# Fitting a minibinder to an anti-sigma 70 factor

How does a small protein hold on to a helical surface where oily side chains sit among charged ones? Covering the nonpolar groups is favorable, but taking water away from a charge is costly unless a partner replaces it. That was the problem posed by our target, the anti-RNA polymerase sigma 70 factor.

The target sequence: MLRNIEKVKAEWGGTLNVIDGWLANRQQLVVLYCKLVGTSTEQQKKQELPSQKEITNFCQTLLDYTSTGHFGIYEQIILQCKLDGEQNLKIAQELYSRITTTTDTALNFNDKYAENATEIALLDFDDDLSELGQKMEERFEREDQLLEVLMLHNTLV

The starting minibinder, 77 residues long: MSEEEKEKERKEKLPLQAEIEELAEELEEEVIEQGGPLRLLYGIRLIKRDKGYFDIETLEEYIEFLQRQLEIYKARR

Computed backbone of the complex, before any changes:
């Protein structure tokens, strides 16, 4: 799993840097998620929340990551799989469908928190962050599997 | 970046990634056993899943984060 993305980049050449940027964004998204978590954990009973600036930065990164996936990555992989054969296309389409089911959670989190989250909305923040973390894990697993489908094509051909 | 620099960076990352794996597994067990918050559980799982994509500075930050969280949870026992 760790090396599949490096193989895709090598095989497509440096001109396909969209995947590089997308995965750098994923690293940043995970960093920012864990900073939000760390703030909550270290301030247990005090109910201190991350600043609005931290939440907004996370939400901007979240939206950018999900948008780049939907509009820049997944369609390109599916188009390549159409050229490879019916079985790979079917697998990629199923993975894409599973990825898409997580998008509403990301959009709802962004809608609720990206700008001036109300004090009432922030009562839900820890629970909403937990749900988002679950969906991010599900999404990233499917995205990695989708990239693996692309790698199997390039290896077998 | 030169091929020598890429190879050096790769070799530097491996022990940091292995340390993250150990710390994350231990912390995950503590969080589950003590009923810790799900947001922390998913943060740990994301770090463990994606550590191969992280640069060295990020890997070092996560080692410190995991160590701090693990110290907190062991102190609660």
């Amino acid at each position: 799993m760790l090396r599949n993305i490096e193989k895709v980049k090598a095989e497509w050449g440096g001109t396909l840097n969209v995947i590089d940027g997308w995965l750098a964004n994923r690293q940043q998204l995970v960093v920012l998620y864990c900073k939000l978590v760390g703030t909550s954990t270290e301030q247990q009973k005090k109910q201190e929340l991350p600043s609005q600036k931290e939440i907004t930065n996370f939400c901007q990164t979240l939206l950018d990551y999900t948008s780049t996936g939907h509009f820049g990555i997944y369609e390109q992989i599916i188009l390549q799989c159409k050229l490879d054969g019916e079985q790979n296309l079917k697998i990629a389409q199923e993975l894409y469908s599973r990825i898409t089911t997580t998008t509403d959670t990301a959009l709802n989190f962004n809608d609720k928190y990206a700008e001036n989250a109300t004090e009432i909305a922030l009562l839900d923040f820890d629970d909403d962050l937990s749900e988002l973390g679950q969906k991010m894990e599900e999404r990233f697993e499917r995205e990695d599997q989708l990239l693996e489908v692309l790698m199997l094509h390039n290896t077998l051909v | 970046m030169s091929e020598e620099e890429k190879e050096k960076e790769r070799k530097e990352k491996l022990p940091l990634q292995a340390e993250i794996e150990e710390l994350a597994e231990e912390l995950e067990e503590e969080v589950i056993e003590q009923g810790g918050p799900l947001r922390l559980l998913y943060g740990i799982r994301l770090i463990k899943r994606d550590k191969g994509y992280f640069d060295i500075e990020t890997l070092e930050e996560y080692i410190e984060f995991l160590q701090r969280q693990l110290e907190i949870y062991k102190a609660r026992r």

Every gain, loss or lack of change here was a computational estimate, as was every structure; nothing was measured.

The binder met the target with its second helix, its third helix and the loop between them. Each variant was compared with the baseline, meaning the best design up to that point. Mutations were always in the binder.

## The second helix and the adjoining loop

We began with Arg45 to Phe and Asp55 to His. The arginine had rested against target Glu137, while the aspartate's backbone had hydrogen-bonded to target Gln27. The pair was predicted to impair binding severely. No reliable complex emerged, so there were no new contacts to inspect. Removing a positive charge beside a glutamate may have contributed, but the two effects could not be separated.

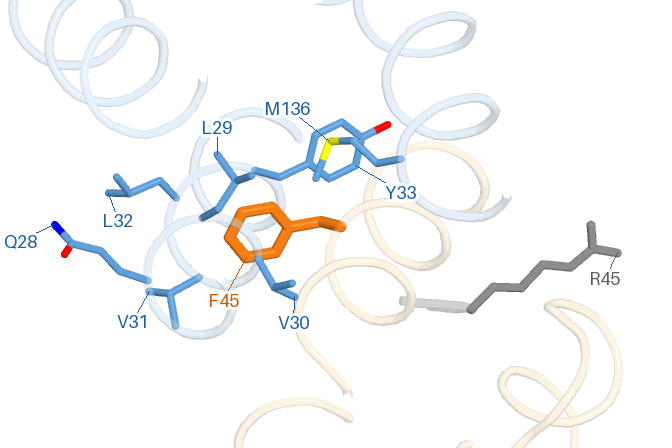
Arg45 to Phe is laid onto the earlier design's pose, with the old side chain gray, the new one orange, and target residues including Val30, Tyr33 and Met136 blue. Throughout, dashed lines are the polar contacts of just the one model drawn; only those that persist from model to model count as bonds in the text.

Next came Arg39 to Ser with Asp50 to Phe. On the target, Arg39 had touched Val37, Ser40, Leu129 and Ser130 and formed a salt bridge with Asp126; Asp50 had paired with Arg26. This combination was predicted to be damaging. The binder's placement became uncertain, perhaps because both charge pairs were removed.

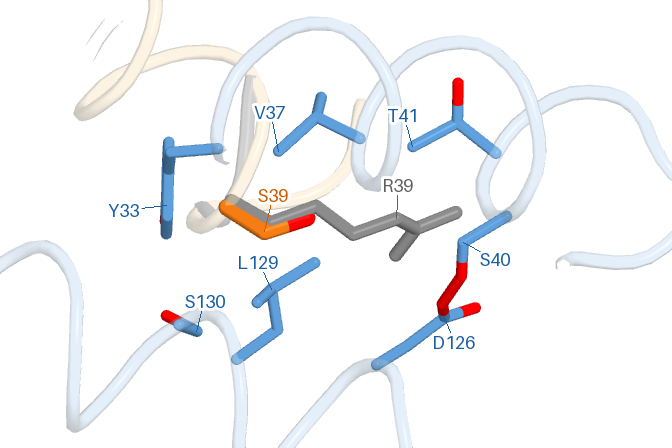
Arg39 to Ser is shown near target Val37, Asp126, Leu129 and Ser130.

What about Asp50 to Ala alone? Besides pairing with target Arg26, the aspartate had sat near the like charge of target Asp144. Binding was predicted to be greatly impaired, and no dependable arrangement was found. Apparently, any relief from repulsion was worth less than what the aspartate supplied.

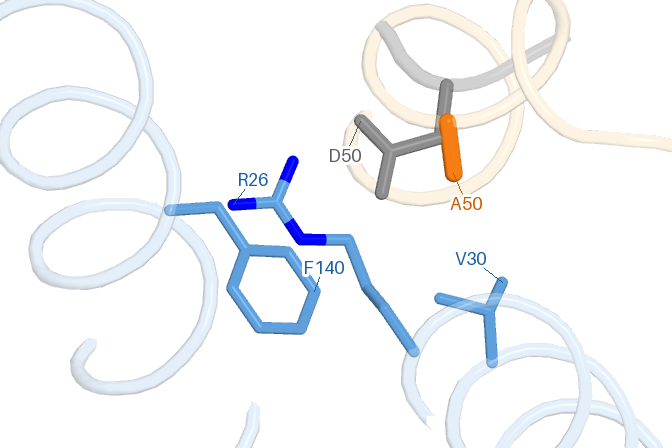
Asp50 to Ala appears with target Arg26, Val30 and Phe140.

## The far end of the third helix

Ile72 to Leu reshaped a side chain that had no lasting contact with the target. It was predicted to be tolerated, with essentially no change. Leucine made no consistent contact either, which probably explained the result, although binder Tyr53 lost touch with target Ile5. The baseline kept its isoleucine.

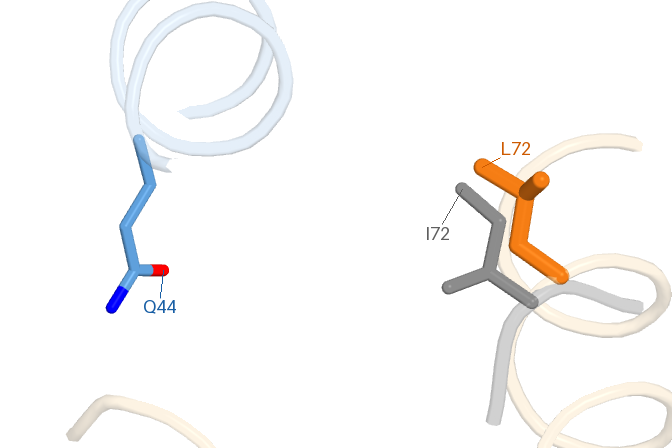
Ile72 to Leu is drawn with target Gln44.

## Along the face of the second helix

Tyr42 to Gln came with Tyr53 to Arg. Tyr42 had lain over target Gly133 and Gln134, while Tyr53 had touched target Ile5 and hydrogen-bonded to Asp144. Together they were predicted to impair binding.

Gln42 kept the old neighbors, added target Tyr33 and hydrogen-bonded to the Gln134 backbone. Arg53 met target Leu23 and formed a salt bridge with Asp144, but also approached the positive Arg26. That repulsion, or hydrogen bonds lost by binder Arg39 and Tyr62, may have outweighed the gains.

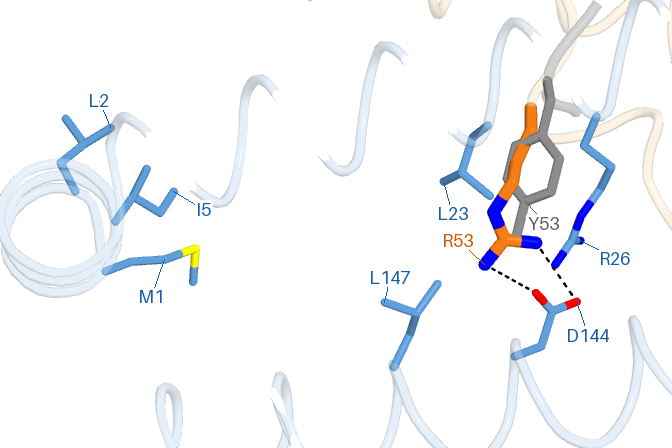
Tyr53 to Arg is shown among target Ile5, Leu23, Arg26 and Asp144.

The next variant combined Tyr42 to Glu, over target Gly133 and Gln134, with Leu46 to Glu. The leucine had nestled among target Tyr33, Met136, Glu137 and Phe140. This was predicted to be highly damaging. The model offered no trustworthy geometry, but adding carboxylates to a largely nonpolar patch beside a glutamate was plausibly costly.

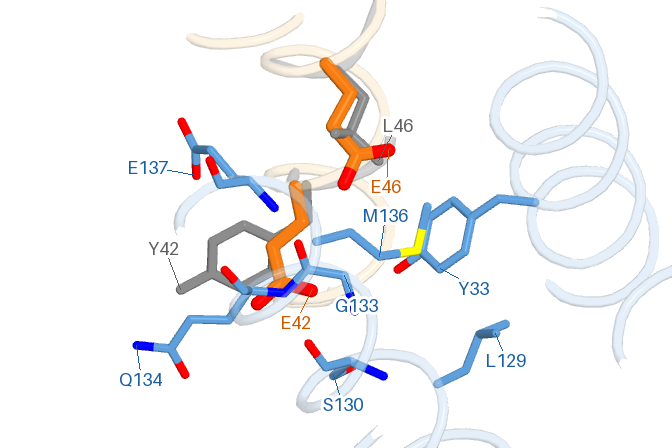
Leu46 to Glu and Tyr42 to Glu are laid onto the earlier design's pose near target Tyr33, Gly133, Met136 and Glu137.

Arg39 to His replaced the binder's salt-bridge partner for target Asp126. The predicted effect on binding was about neutral, and the baseline stood. Histidine still touched target Val37, Asp126, Leu129 and Ser130, and its backbone still hydrogen-bonded to Ser130. The salt bridge disappeared, as did one between binder Arg68 and target Glu42. Packing and backbone bonding therefore seemed sufficient at position 39.

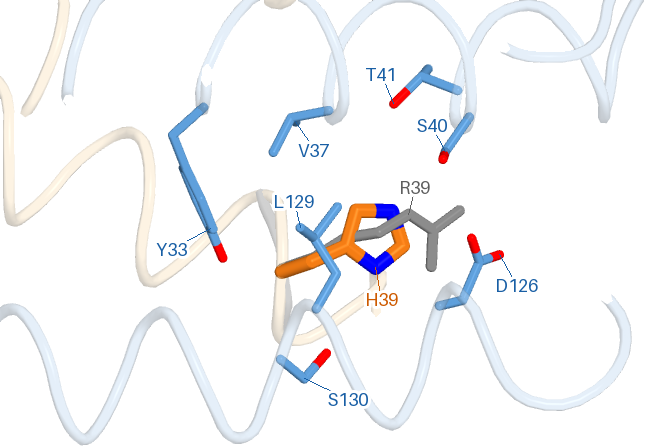
Arg39 to His appears beside target Val37, Asp126, Leu129 and Ser130.

Then came Tyr42 to His and Gln69 to Leu. The tyrosine had covered target Gly133 and Gln134, whereas the glutamine, on the third helix, had only grazed target Thr41 and Glu42. The mutations were predicted to impair binding sharply. With no credible complex to examine, contacts could not say which was responsible.

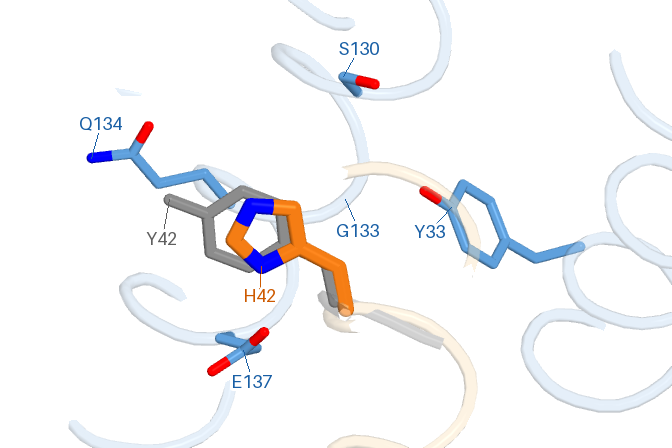
Tyr42 to His is drawn against target Tyr33, Gly133 and Gln134.

Another variant joined Tyr42 to Gln with Asp50 to Met, changing both the ring over target Gly133 and the partner of target Arg26. It was predicted to be damaging, and the binding arrangement was unresolved. Methionine's inability to form a salt bridge offered one possible reason.

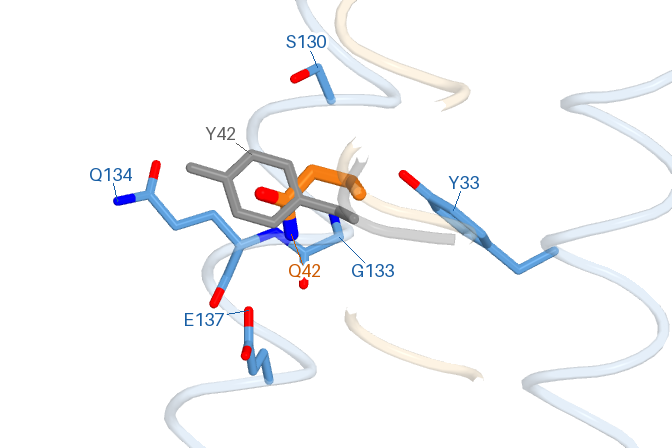
Tyr42 to Gln is shown with target Gly133, Gln134 and Glu137.

Tyr42 to Gln was also paired with Leu46 to Glu, altering the contacts with target Gly133 and Gln134 and with the patch around Met136 and Phe140. Severe impairment of binding was predicted, with no convincing placement. Both variants carrying Glu46 had now fared badly, suggesting that charge was unwelcome there, though neither isolated it.

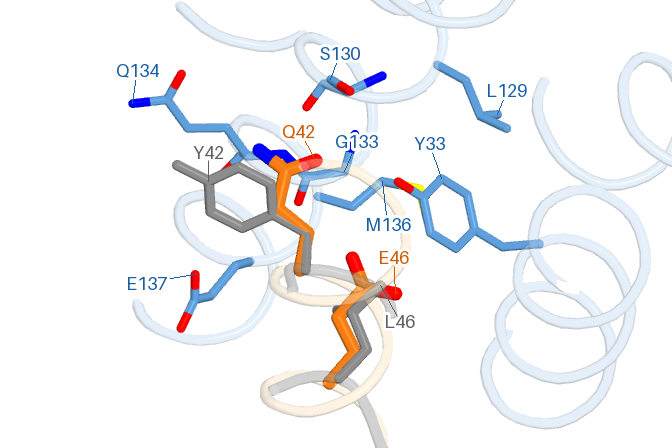
Leu46 to Glu and Tyr42 to Gln are overlaid on the earlier design's pose beside target Tyr33, Gln134, Met136 and Glu137.

Leu40 to Gly and Arg45 to Pro replaced residues that had leaned on target Val37 and Glu137, respectively. The pair was predicted to be very damaging. No bound structure could be assigned with confidence. Glycine loosens helices and proline interrupts their hydrogen bonds, so the second helix itself may have suffered.

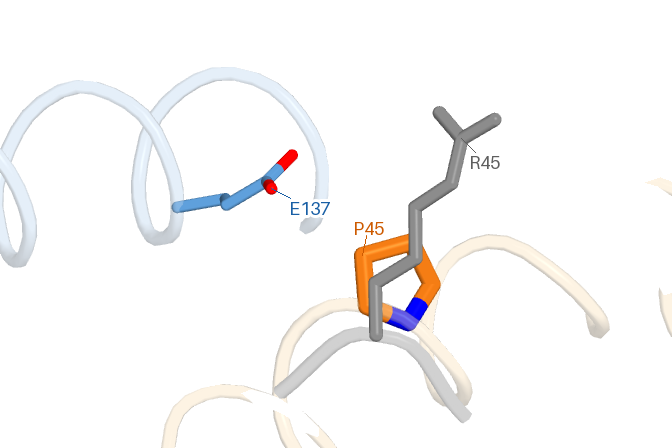
Arg45 to Pro appears next to target Glu137.

Asp50 to Met then came alone, again replacing the partner of target Arg26. It was predicted to impair binding greatly and left the complex ill defined. As with alanine, a nonpolar side chain seemed a poor substitute for the carboxylate. Why the penalty had been milder alongside Gln42 remained unexplained.

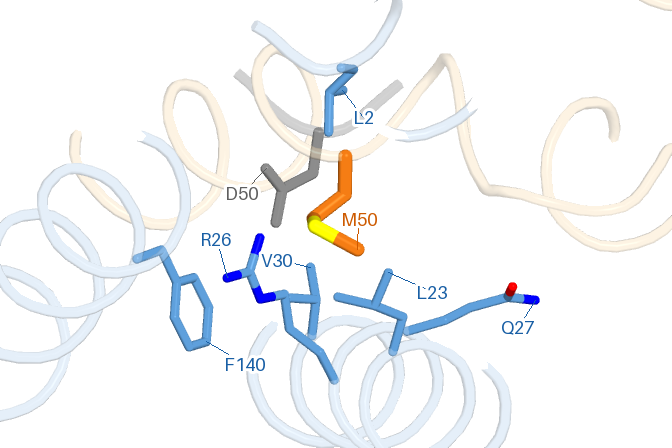
Asp50 to Met is shown among target Leu23, Arg26, Gln27, Val30 and Phe140.

## The third helix and the loop

Phe65 to Ile changed a ring that had only brushed target Cys34 and Gly38. The mutation was predicted to be damaging. Isoleucine made similarly faint contact, now with target Thr39 and Ser40. Such marginal contacts explained little; perhaps the ring helped the binder's own helices pack.

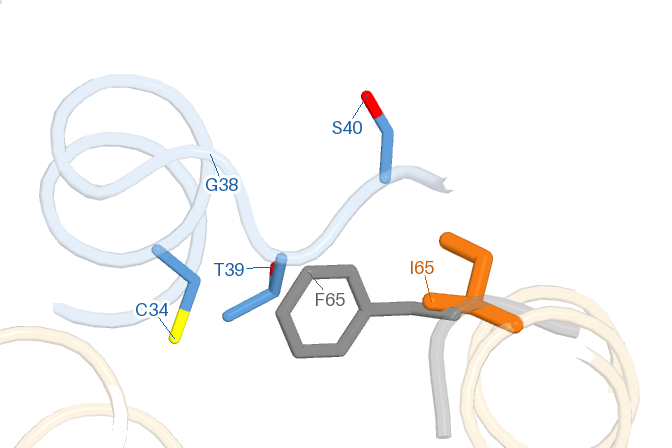
Phe65 to Ile is drawn with target Cys34, Gly38, Thr39 and Ser40.

Arg10 to Asp, at a first-helix position with no persistent target contact, accompanied Asp55 to Val, where the loop backbone had bonded to target Gln27. Binding was predicted to be heavily impaired, and the binder had no well-defined position. Branched valine might have distorted the loop, or the charge reversal might have unsettled the fold.

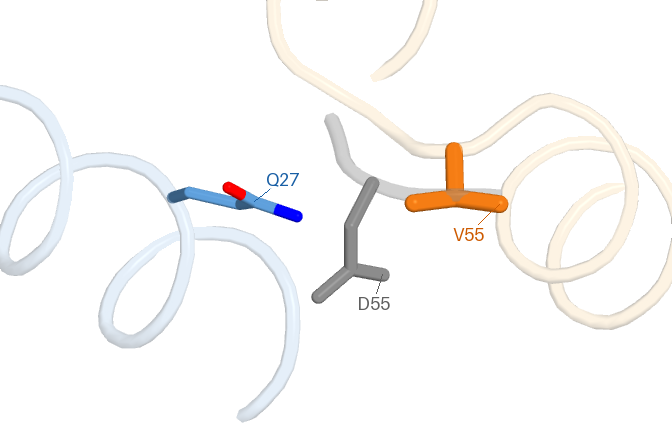
Asp55 to Val appears beside target Gln27.

Tyr42 to Ser and Asp55 to Gln revisited the contacts with target Gly133 and Gln134 and with Gln27. This variant was predicted to be strongly damaging and gave no reliable structure. Every replacement of Asp55 had accompanied a large loss, consistent with a role in shaping the loop, but each had come with another mutation. Our baseline was still the starting design.

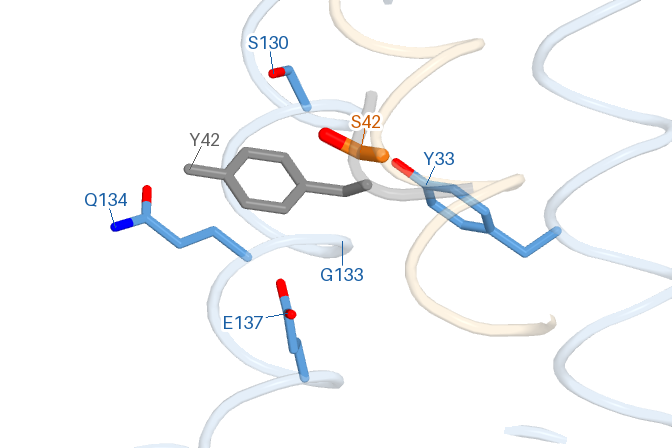
Tyr42 to Ser is shown near target Tyr33, Gly133 and Gln134.

## Around target Cys34 and Gly133

Ile47 to Thr put a smaller, more polar side chain where isoleucine had pressed against target Cys34. It was predicted to improve binding greatly, and this variant became the baseline.

Threonine only skimmed Cys34, while binder Phe65 now settled against target Cys34 and Val37. Less bulk may have let the third helix sit more favorably. Notably, the gain came despite losing the salt bridge from binder Asp50 to target Arg26 and the hydrogen bonds from binder Tyr53 and Tyr62 to target Asp144 and Val30. That salt bridge alone was therefore unlikely to explain the aspartate's value.

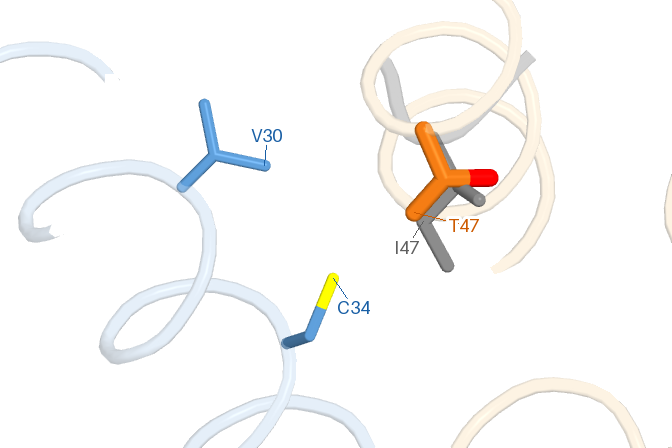
Ile47 to Thr is drawn with target Val30 and Cys34.

With Thr47 in place, Tyr42 to Gln was tried by itself, replacing the ring over target Gly133 and Gln134. It was predicted to be highly damaging and was not kept. Glutamine touched only target Tyr33. Although binder Leu38, Asp50 and Phe54 gained contacts, Arg45 left target Glu137, and Tyr62 left target Val30 and Val31. Without the ring, the binder seemed to have shifted.

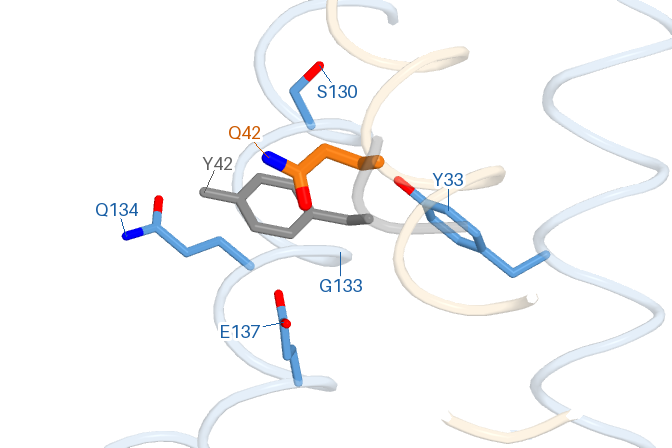
Tyr42 to Gln appears with target Tyr33, Ser130, Gly133 and Gln134.

On the same baseline, Tyr42 to Gln was combined with Tyr62 to Met. The first tyrosine had covered target Gly133 and Gln134, the second target Val30 and Val31. The pair was predicted to be advantageous, and both mutations were carried forward.

Met62 lay against target Val31 and Cys34. Gln42 touched target Tyr33, Gly133 and Gln134 and hydrogen-bonded to the Gln134 backbone. Binder Asp50 and Tyr53 regained their bonds to target Arg26 and Asp144, though a few packing contacts elsewhere were lost. Only Met62 distinguished this variant from the previous one, so its flexibility may have let Gln42 seat properly. Whether it would help without Gln42 went untested.

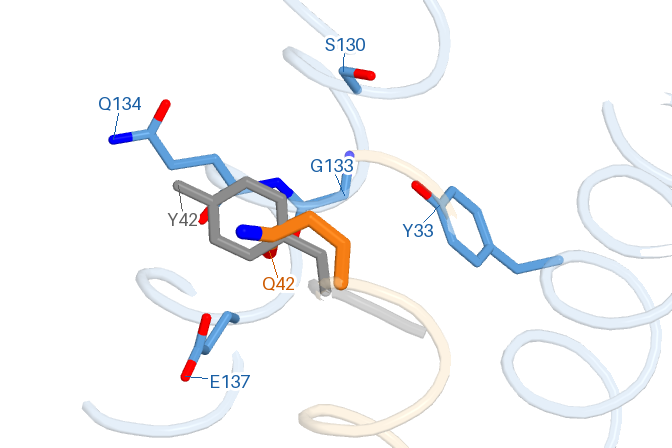
Tyr42 to Gln is shown among target Tyr33, Gly133, Gln134 and Glu137.

## The interface as a whole

The best design carried Ile47 to Thr, Tyr42 to Gln and Tyr62 to Met. Together these were predicted to improve binding greatly over the start, with a confidently modelled interface.

Its sequence: MSEEEKEKERKEKLPLQAEIEELAEELEEEVIEQGGPLRLLQGIRLTKRDKGYFDIETLEEMIEFLQRQLEIYKARR

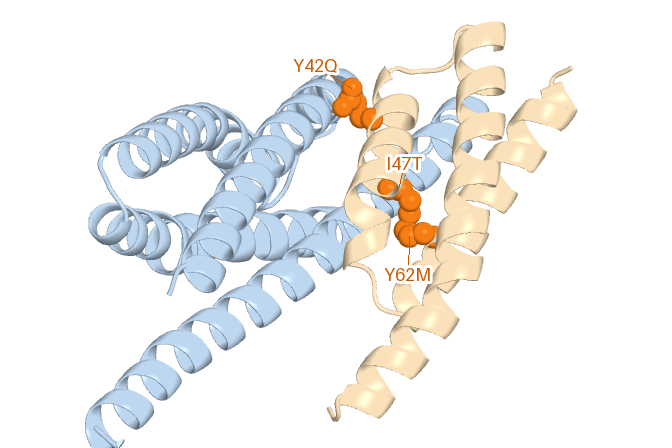
The whole final complex has the target in pale blue, the binder in pale orange, and side chains that differ from the start as orange spheres.

So what did this target want? Along the binder's second helix, the predictions favored a nonpolar Leu46 against target Tyr33, Met136 and Phe140, and an aspartate at position 50 near target Arg26. Binder Arg45 and Arg49 faced the target's acidic Glu137, Glu141 and Asp144, although Arg49 was never varied. Position 39 accepted arginine or histidine, both packing around target Val37 and Ser130. Binder Tyr53 hydrogen-bonded to target Asp144, and the loop's Asp55 to target Gln27.

Around target Cys34, the predictions favored a small threonine at binder position 47, an aromatic ring at 65, and a flexible methionine at 62 paired with glutamine at 42. They disfavored nonpolar replacements at 50 and glutamine at 42 without that methionine. On the weaker evidence of paired mutations, they also argued against a negative charge at 46, replacing Asp55, and putting glycine or proline into the second helix.